# A minibinder against 2-C-methyl-D-erythritol 4-phosphate cytidylyltransferase

The target was 2-C-methyl-D-erythritol 4-phosphate cytidylyltransferase from Thermotogaceae, an enzyme of the non-mevalonate pathway to isoprenoids.

Target sequence: MVYAIILAGGNSQRFKRRVPKQFIDLAGKPLLLWSLLTFSRIKDFKELIVVLPKGWFEFGKDTVLSHLEDERLQFVAGGSTRTDSLLKALAFVREKYGVKDEDIAVTHDAARPFVRSEHIVSSIKTCENCSAVTLALPVIDTIAICEKDRIVSLTDRRRTFVVQTPQTFKIKTFLELFERLTEEQRSALTDATGVFVMNNVPVSILEGDPRNIKVTTQLDLVMAEAIARSLSE

The site included a basic loop from Arg14 to Val19, an aromatic patch around Phe23, Trp56 and Phe59, and the acidic residues Asp25, Glu58, Asp62 and Glu225. The binder was 79 residues long.

Starting binder: MTRRVRLRLYNPRTGETRVIEVDVDDDNTAAVDPAEVDPSSLFARVTGPDDDDDDDDGWVAVLLQRDERGRARLKLYEQ

Computed backbone of the complex, before any changes:
């Protein structure tokens, strides 16, 4: 079974007077709908699980349902962190279907509106033969590791990548590896790949897309509007 | 039971605001003239008479919907 998990549970970043960014309009529709509509065109998914902020759950559910009719839609209330939100979606899957060795989750940030269906499909196919795969791009800029007010080291740009979503993985393996982590390790997680990396389990890379930006600031929204306009012309 | 509220609707495409007064039903919906509401308006500010609308706690989200008969309604969501 393959499950889509759209992470829209963040409510720490607000655009336009307290509305979480995933609900802000982008070229005529809410930000989260862009990727969700792309995911909806893919038949591989048993469920399309949308994780929504607790305080915005009914609003978010109604927002999605006003733009998309798909019987695979499922809505789950998010947690205090991205990882907690992901775990709530995986708990929903486990409770409803159980989890088999081959079961795959395709996880995606709702703030990344321009994911392409070919990347989603490629991540599923790649994950058939590995435990985890992520989209990533090599960095362009020099990346520094800092302590307080100074640079203490630079990364090797030839080996340094910016991680994107989708991040796709075997669910049973993810849950087993997560249980092995200490509380300190769990609190340090920033994405799903960290669970594998901290356990020395390989994560495969698929080439990402420069247009697969994460919308986090108002400037990102300006860029996103330009990208959206170029796609419709 | 209904309550009369003043909504400041924000259109994120144009940056324009529009103030409307509506009667909100017990289910947090209000009948509206669809010509007065841009479908992209997802944000509103609910104020009572004489309220200063700078209070962050006064903000709500709105969603323009159609009922079973195709009539336009706003649904209001509070945090």
């Amino acid at each position: 079974m393959v499950y889509a998990i759209i992470l829209a549970g963040g409510n720490s970043q607000r655009f336009k007077r307290r509305v979480p960014k995933q609900f802000i309009d982008l070229a005529g529709k809410p930000l989260l709908l862009w990727s969700l509509l792309t995911f909806s065109r893919i038949k591989d998914f048993k469920e399309l699980i949308v994780v929504l902020p607790k305080g915005w759950f009914e609003f978010g559910k109604d927002t999605v349902l006003s733009h998309l009719e798909d019987e695979r839609l499922q809505f789950v209330a998010g947690g205090s962190t991205r990882t907690d939100s992901l775990l709530k979606a995986l708990a929903f899957v486990r409770e409803k279907y159980g989890v088999k060795d081959e079961d795959i989750a395709v996880t995606h940030d709702a703030a990344r509106p321009f994911v392409r269906s070919e990347h989603i499909v490629s991540s599923i196919k790649t994950c058939e033969n590995c435990s985890a795969v992520t989209l990533a791009l090599p960095v362009i800029d020099t990346i520094a590791i800092c302590e307080k007010d100074r640079i203490v080291s630079l990364t090797d740009r030839r080996r340094t990548f910016v991680v994107q979503t989708p991040q796709t993985f075997k669910i049973k393996t993810f849950l087993e590896l997560f249980e092995r982590l200490t509380e300190e390790q769990r609190s340090a997680l920033t994405d799903a790949t960290g669970v594998f990396v901290m356990n020395n389990v390989p994560v495969s890379i698929l080439e990402g897309d420069p247009r697969n930006i994460k919308v986090t600031t108002q400037l990102d929204l300006v860029m996103a509007e330009a990208i959206a306009r170029s796609l419709s012309e | 039971m209904t309550r009369r509220v003043r909504l400041r609707l924000y259109n994120p495409r144009t940056g324009e605001t529009r103030v409307i007064e509506v009667d909100v039903d017990d289910d947090n919906t209000a009948a509206v003239d669809p010509a007065e509401v841009d479908p992209s308006s997802l944000f509103a500010r609910v104020t009572g008479p004489d309220d200063d609308d700078d209070d962050d706690d006064g903000w709500v989200a709105v969603l323009l919907q159609r009922d079973e008969r195709g009539r336009a309604r706003l649904k209001l969501y509070e945090q």

All structures and effects on binding described here were computed rather than measured. Each mutant was made from, and compared with, the best design up to that point, called the incumbent.

## The binder's strands and C-terminal tail

D56V+A61L+Q79T vs. the starting design: weaker predicted binding. The binder lost a loop charge, gained bulk on strand 5 and ended in a shorter polar residue. Neither design could be placed reliably on the target, so no contacts explained the decline.

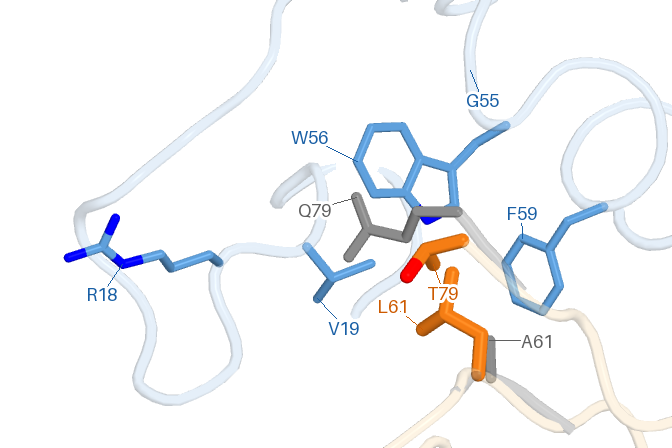
A61L and Q79T near target Val19, Trp56 and Phe59, with old side chains in gray, new ones in orange and target residues in blue. Only one of the repeated predictions is pictured each time, with dashes for its possible hydrogen bonds; a bond that most other predictions lack is treated as absent in the text.

The modelled interaction between the target and the F43Y+A61L+Y77I mutant suffered. The substitutions added a hydroxyl on strand 4, enlarged position 61 and replaced an aromatic ring in the tail with a branched side chain. The binding geometry remained uncertain, and so did the cause.

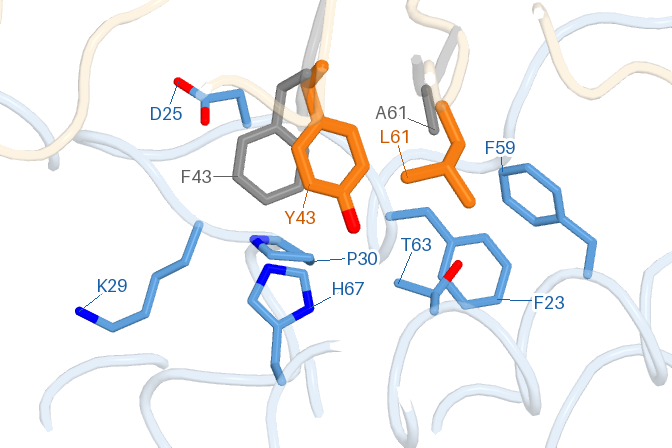
F43Y and A61L near target Phe23, Pro30 and Phe59, with the old binder laid onto the new pose.

Judged against the incumbent, L42H+A61Q+K75F conferred diminished predicted binding. Hydrophobic residues on strands 4 and 5 became polar, while a lysine on strand 6 became aromatic. Again there was no dependable interface to interpret.

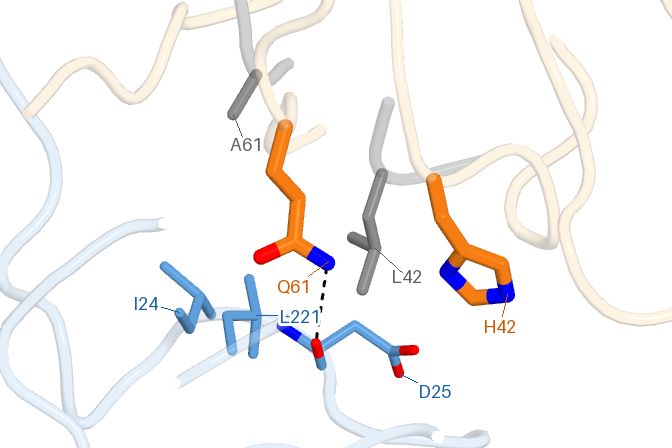
L42H and A61Q with target Ile24, Asp25 and Leu221, the old binder superposed on the new pose.

In this binder, Y10D+K75A+E78D was predicted to reduce binding. The mutant was more negatively charged and lacked an aromatic ring on strand 1, but neither change could be tied to a contact. The starting design remained the incumbent.

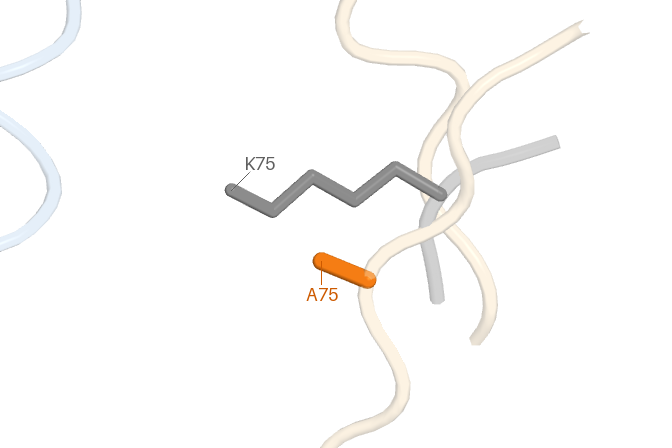
K75A with the old binder laid onto the new pose and no target residue close enough to draw.

## Strands 4 and 5 and the aromatic patch

L42K+D56E vs. the incumbent: stronger predicted binding. Where the placement had been uncertain, there was now a defined interface. Binder Lys42, on strand 4, formed a salt bridge with target Asp25 and rested against target Phe59, while binder Glu56 only grazed target Arg17 from its loop. Lysine plausibly suited this spot because its methylene groups can lie against a ring while its charged tip pairs with a carboxylate, something leucine cannot offer. The substitutions were not tested separately, and both were carried forward.

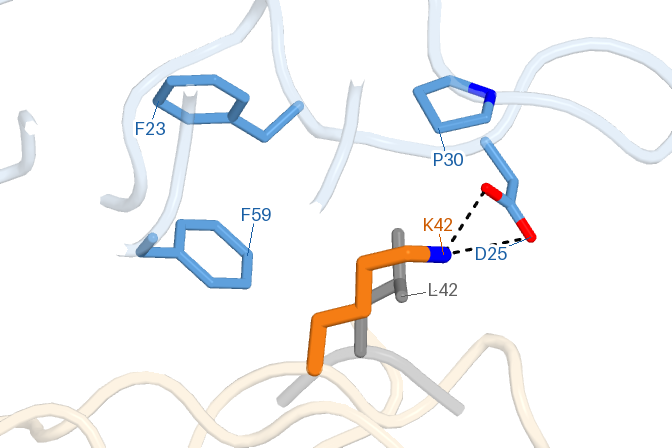
L42K among target Phe23, Asp25, Pro30 and Phe59.

The computed interaction between the target and the F43D+E56Y+V60I mutant suffered badly. In the incumbent, binder Phe43 had nestled against target Val19, Pro20 and Trp56, whereas binder Glu56 and Val60 made only glancing contact with target Arg17 and Trp56, respectively. The mutant had no reliable placement. Putting a carboxylate into hydrophobic surroundings was a likely cost, though the other substitutions may have contributed.

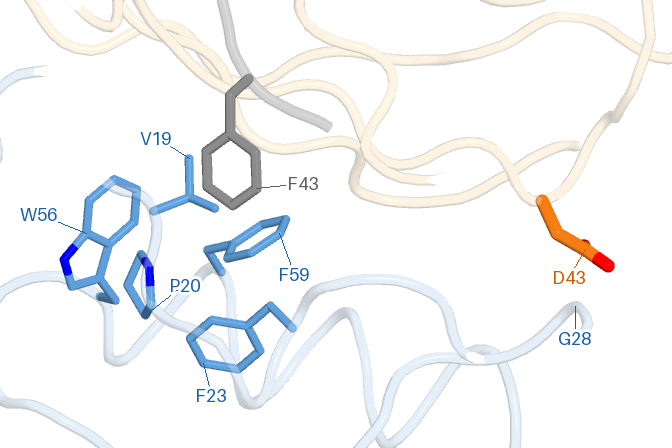
F43D near target Val19, Pro20 and Trp56, with the mutant laid onto the earlier design's pose.

Judged against the incumbent, F43Y+A61L+V62F conferred greatly diminished predicted binding. Alongside the packing of binder Phe43, Ala61 had sat against target Trp56 and Phe59, and binder Val62 had brushed the latter ring. With all three side chains enlarged, the complex was no longer well defined, suggesting that this face had little room for so much added bulk.

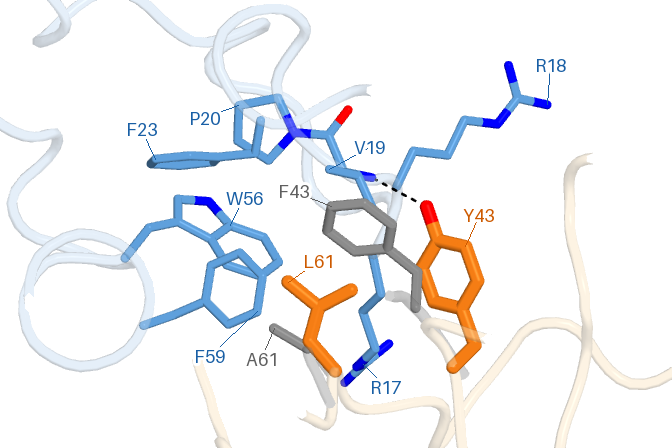
F43Y and A61L beside target Val19, Phe23, Trp56 and Phe59.

In this binder, R13P+R45Y+L63F sharply reduced predicted binding. Binder Leu63 had leaned on target Phe59 and Asp62. Binder Arg13 had just reached target Asp25 and Glu225, and binder Arg45 had no lasting partner. The mutant's position became uncertain, perhaps because phenylalanine fitted poorly at 63, or because proline constrained a loop and removed a positive charge near target acids.

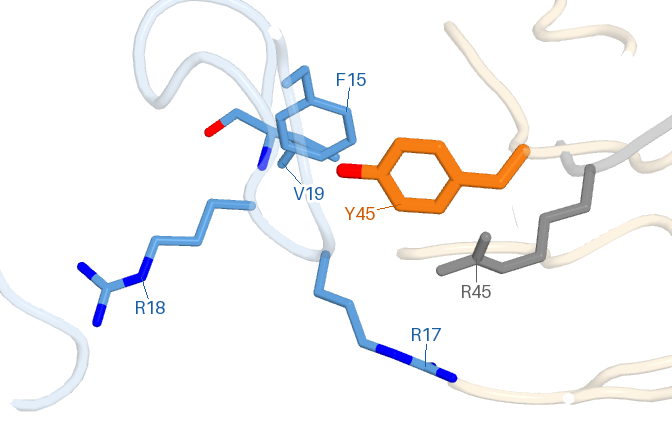
R45Y with target Phe15, Arg17, Arg18 and Val19, the mutant superposed on the earlier design's pose.

## The binder's acidic loop, flanking strands and tail

D54E+E56D+A61P vs. the incumbent: weaker predicted binding. Binder position 54 gave up its faint contact with target Arg17, while position 56 went from a similarly faint contact to a salt bridge. Binder Pro61 met target Trp56 and Phe59 as alanine had, but binder Lys42 came away from Phe59. That lost packing may have outweighed the new ion pair, since exposed salt bridges often contribute little.

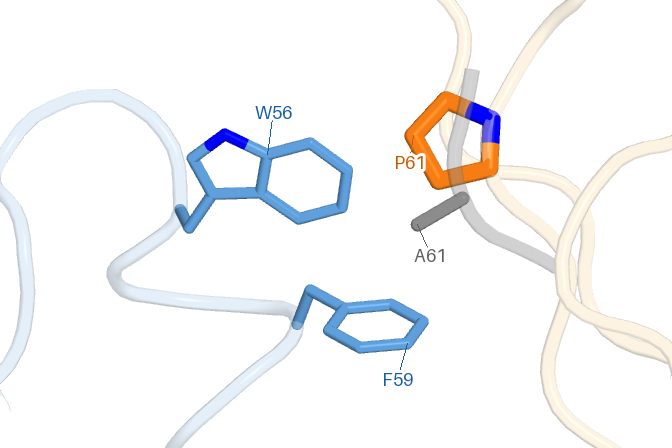
A61P beside target Trp56 and Phe59.

The predicted interaction between the target and the K42L+G48D+E56D mutant suffered heavily. It restored the starting residues at 42 and 56 and added an acid at loop position 48, which had no consistent target contact. The binder again lacked a clear placement, in keeping with a need for the link from its Lys42 to target Asp25.

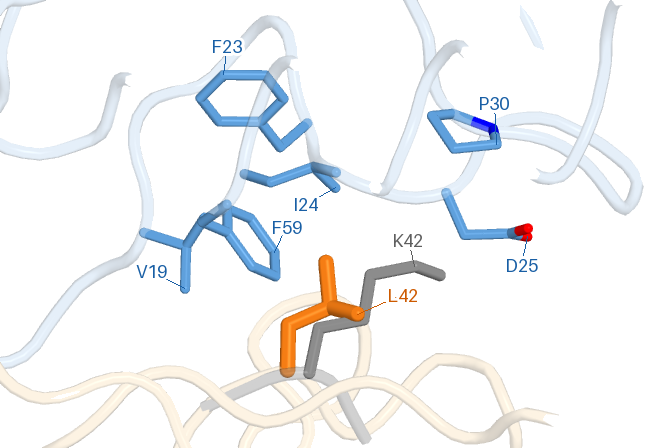
K42L among target Phe23, Ile24, Asp25 and Phe59.

Judged against the incumbent, W59I+Q79P conferred diminished binding in the prediction. Binder Trp59 had lain against target Arg17, and binder Gln79 against target Trp56. The mutant's contacts could not be assigned with confidence. Isoleucine lacks the broad, flat face that tryptophan offers an arginine, which may have mattered, but the terminal proline could also have been responsible.

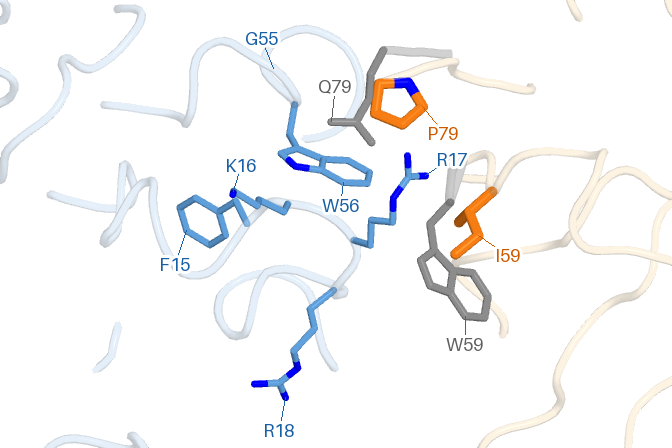
W59I and Q79P with target Lys16, Arg17, Gly55 and Trp56.

In this binder, D57P+L63E was expected to reduce binding severely. Binder Asp57 had no persistent partner, whereas Leu63 had rested on target Phe59 and Asp62. The mutant had no settled position on the target. Glutamate at 63 probably sacrificed hydrophobic packing and brought like charges together, although proline may also have distorted the loop.

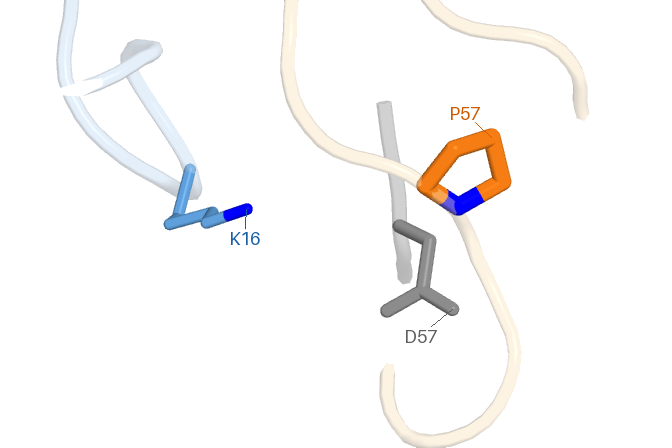
D57P near target Lys16.

K42L+E56D+Q79A vs. the incumbent: far weaker predicted binding. The mutant removed the lysine that paired with target Asp25, shortened the acid near target Arg17 and trimmed the glutamine that met target Trp56. No trustworthy complex emerged. Because an earlier mutant containing E56D had kept a defined interface, and neither containing K42L had, the lysine was the likelier of those two to matter.

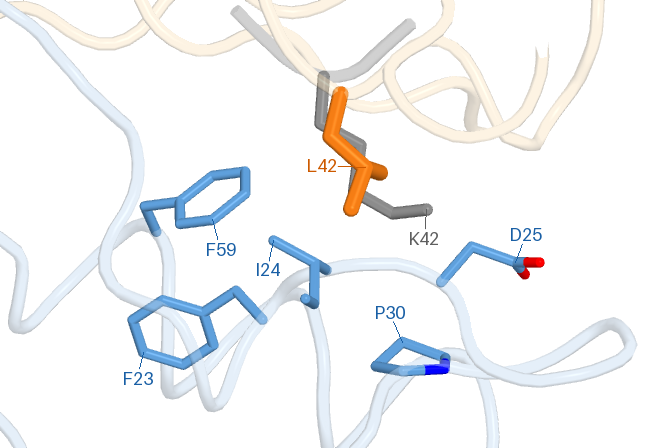
K42L with target Ile24, Asp25, Pro30 and Phe59.

## The rim loops and the hydrophobic centre

The modelled interaction between the target and the P12A+T17E+D53G mutant benefited. Binder Ala12 kept proline's contact with target Ile24 and added a backbone hydrogen bond to target Gln218. Binder Glu17, on strand 2, formed a salt bridge with target Arg17 where threonine had made no lasting contact, and position 53 stayed uninvolved. Elsewhere, binder Ser40 settled against target Asp25 and binder Asp54 paired with target Arg17. A freer backbone at 12 and better charge pairing may both have helped. This mutant became the incumbent.

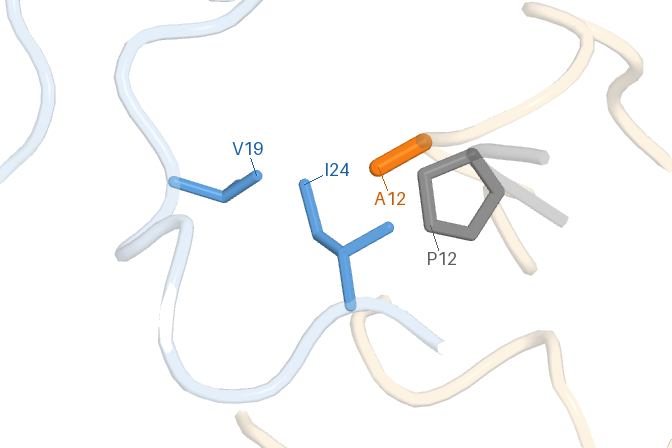
P12A beside target Val19 and Ile24.

Judged against the new incumbent, S40N+V60I+A61P conferred much poorer predicted binding. Binder Asn40 stayed against target Asp25 and added a hydrogen bond to its backbone. Binder Ile60 lost valine's light contact with target Trp56, while Pro61 kept alanine's aromatic partners. Binder Arg13 gained contacts with target Asp25 and Glu225, and binder Lys42 shifted from target Phe59 to Val19. Meanwhile, binder Tyr10 left target Val19 and binder Ala12 left target Ile24. Lost hydrophobic packing may have dominated, but this mixture of gains and losses did not clearly explain so large a drop.

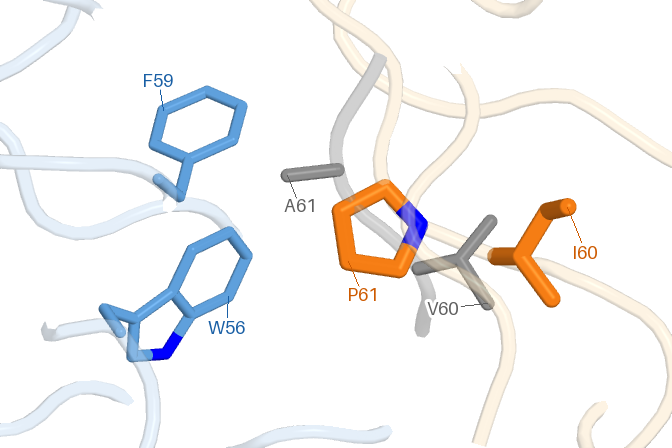
V60I and A61P with target Trp56 and Phe59.

In this binder, F43I+A61P+Q79A boosted predicted binding. Binder Phe43 had spread across target Val19, Pro20, Phe23, Trp56 and Phe59, and the smaller Ile43 met target Arg17, Val19 and Trp56. Binder Pro61 preserved the contact with target Trp56 and Phe59. Binder Ala79 exchanged glutamine's packing against target Gly55 and Trp56 for a backbone hydrogen bond to target Arg14. Binder Lys42 also reached target Val19, while binder Tyr10 left it and binder Asp54 lost its bridge to target Arg17.

All three substitutions were kept. A61P and Q79A had each appeared in unsuccessful mutants, so neither could be called helpful on its own. Unlike the earlier Pro61 mutants, this one held Lys42 against target Phe59, perhaps because a smaller residue at 43 let its neighbours fit together.

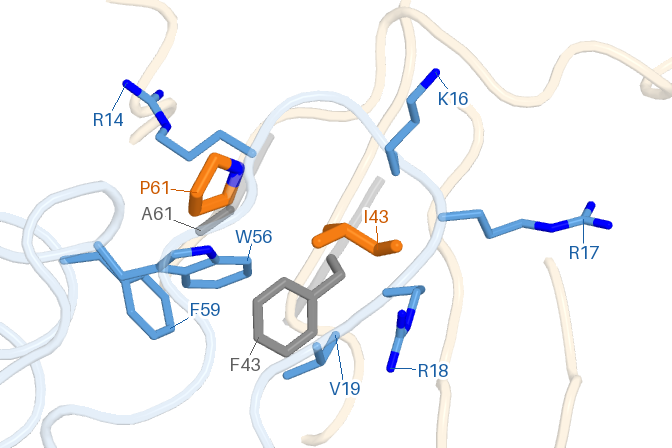
F43I and A61P among target Arg17, Val19, Trp56 and Phe59.

K42M+E56M+A79M vs. the incumbent: far weaker predicted binding. Binder Met42 lay against target Val19, Phe23, Ile24 and Phe59 but could not replace lysine's salt bridge to target Asp25, which also lost its hydrogen bond from binder Ser40. Binder Met56 gave up the bridge that glutamate by then made to target Arg17. Binder Met79 only skimmed target Gly55 and Trp56, without the backbone bond to target Arg14. Wider hydrophobic contact, including the return of binder Tyr10 to target Val19, apparently could not repay these polar losses.

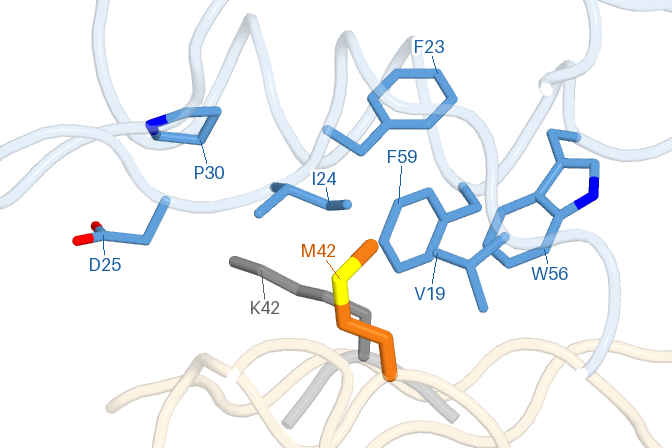
K42M among target Val19, Phe23, Ile24, Asp25 and Phe59.

## The interface as a whole

The best design came from the F43I+A61P+Q79A mutant and carried P12A+T17E+L42K+F43I+D53G+D56E+A61P+Q79A in all. It was predicted to bind far better than the start, with a confidently modelled interface.

Final binder: MTRRVRLRLYNARTGEERVIEVDVDDDNTAAVDPAEVDPSSKIARVTGPDDDGDDEDGWVPVLLQRDERGRARLKLYEA

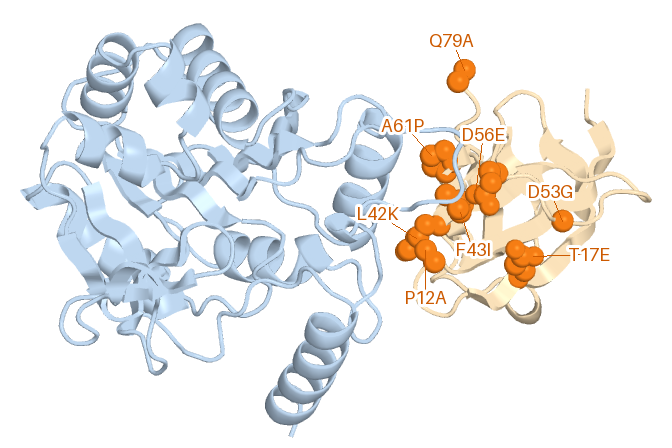
The final complex, with the target in pale blue, the binder in pale orange and side chains that differ from the start as orange spheres.

The predictions favored a compact hydrophobic centre ringed by complementary charges, although every substitution was made in combination and individual preferences remained inferences. At the centre, they favored lysine at binder position 42, reaching target Asp25 while lying against Val19 and Phe59. Modest nonpolar side chains, binder Ile43, Pro61 and Leu63, together covered target Val19, Trp56 and Phe59.

The target's basic loop was matched by acids, with binder Glu17 and Glu56 at target Arg17 and binder Asp57 at target Lys16. Binder Tyr10 and Trp59 offered that loop aromatic surfaces. Backbone hydrogen bonds joined binder Gly58 and Trp59 to target Phe15, and binder Tyr77 and Ala79 to target Arg14. The target's acids were matched by bases, with binder Arg13 at target Glu225 and binder Lys75 at target Asp62, which binder Tyr77 also hydrogen-bonded.

The predictions disfavored combinations that made binder position 42 purely hydrophobic, put an acid at 43 or 63, removed the binder's Trp59, or crowded positions 43 and 61 to 63 with bulky side chains.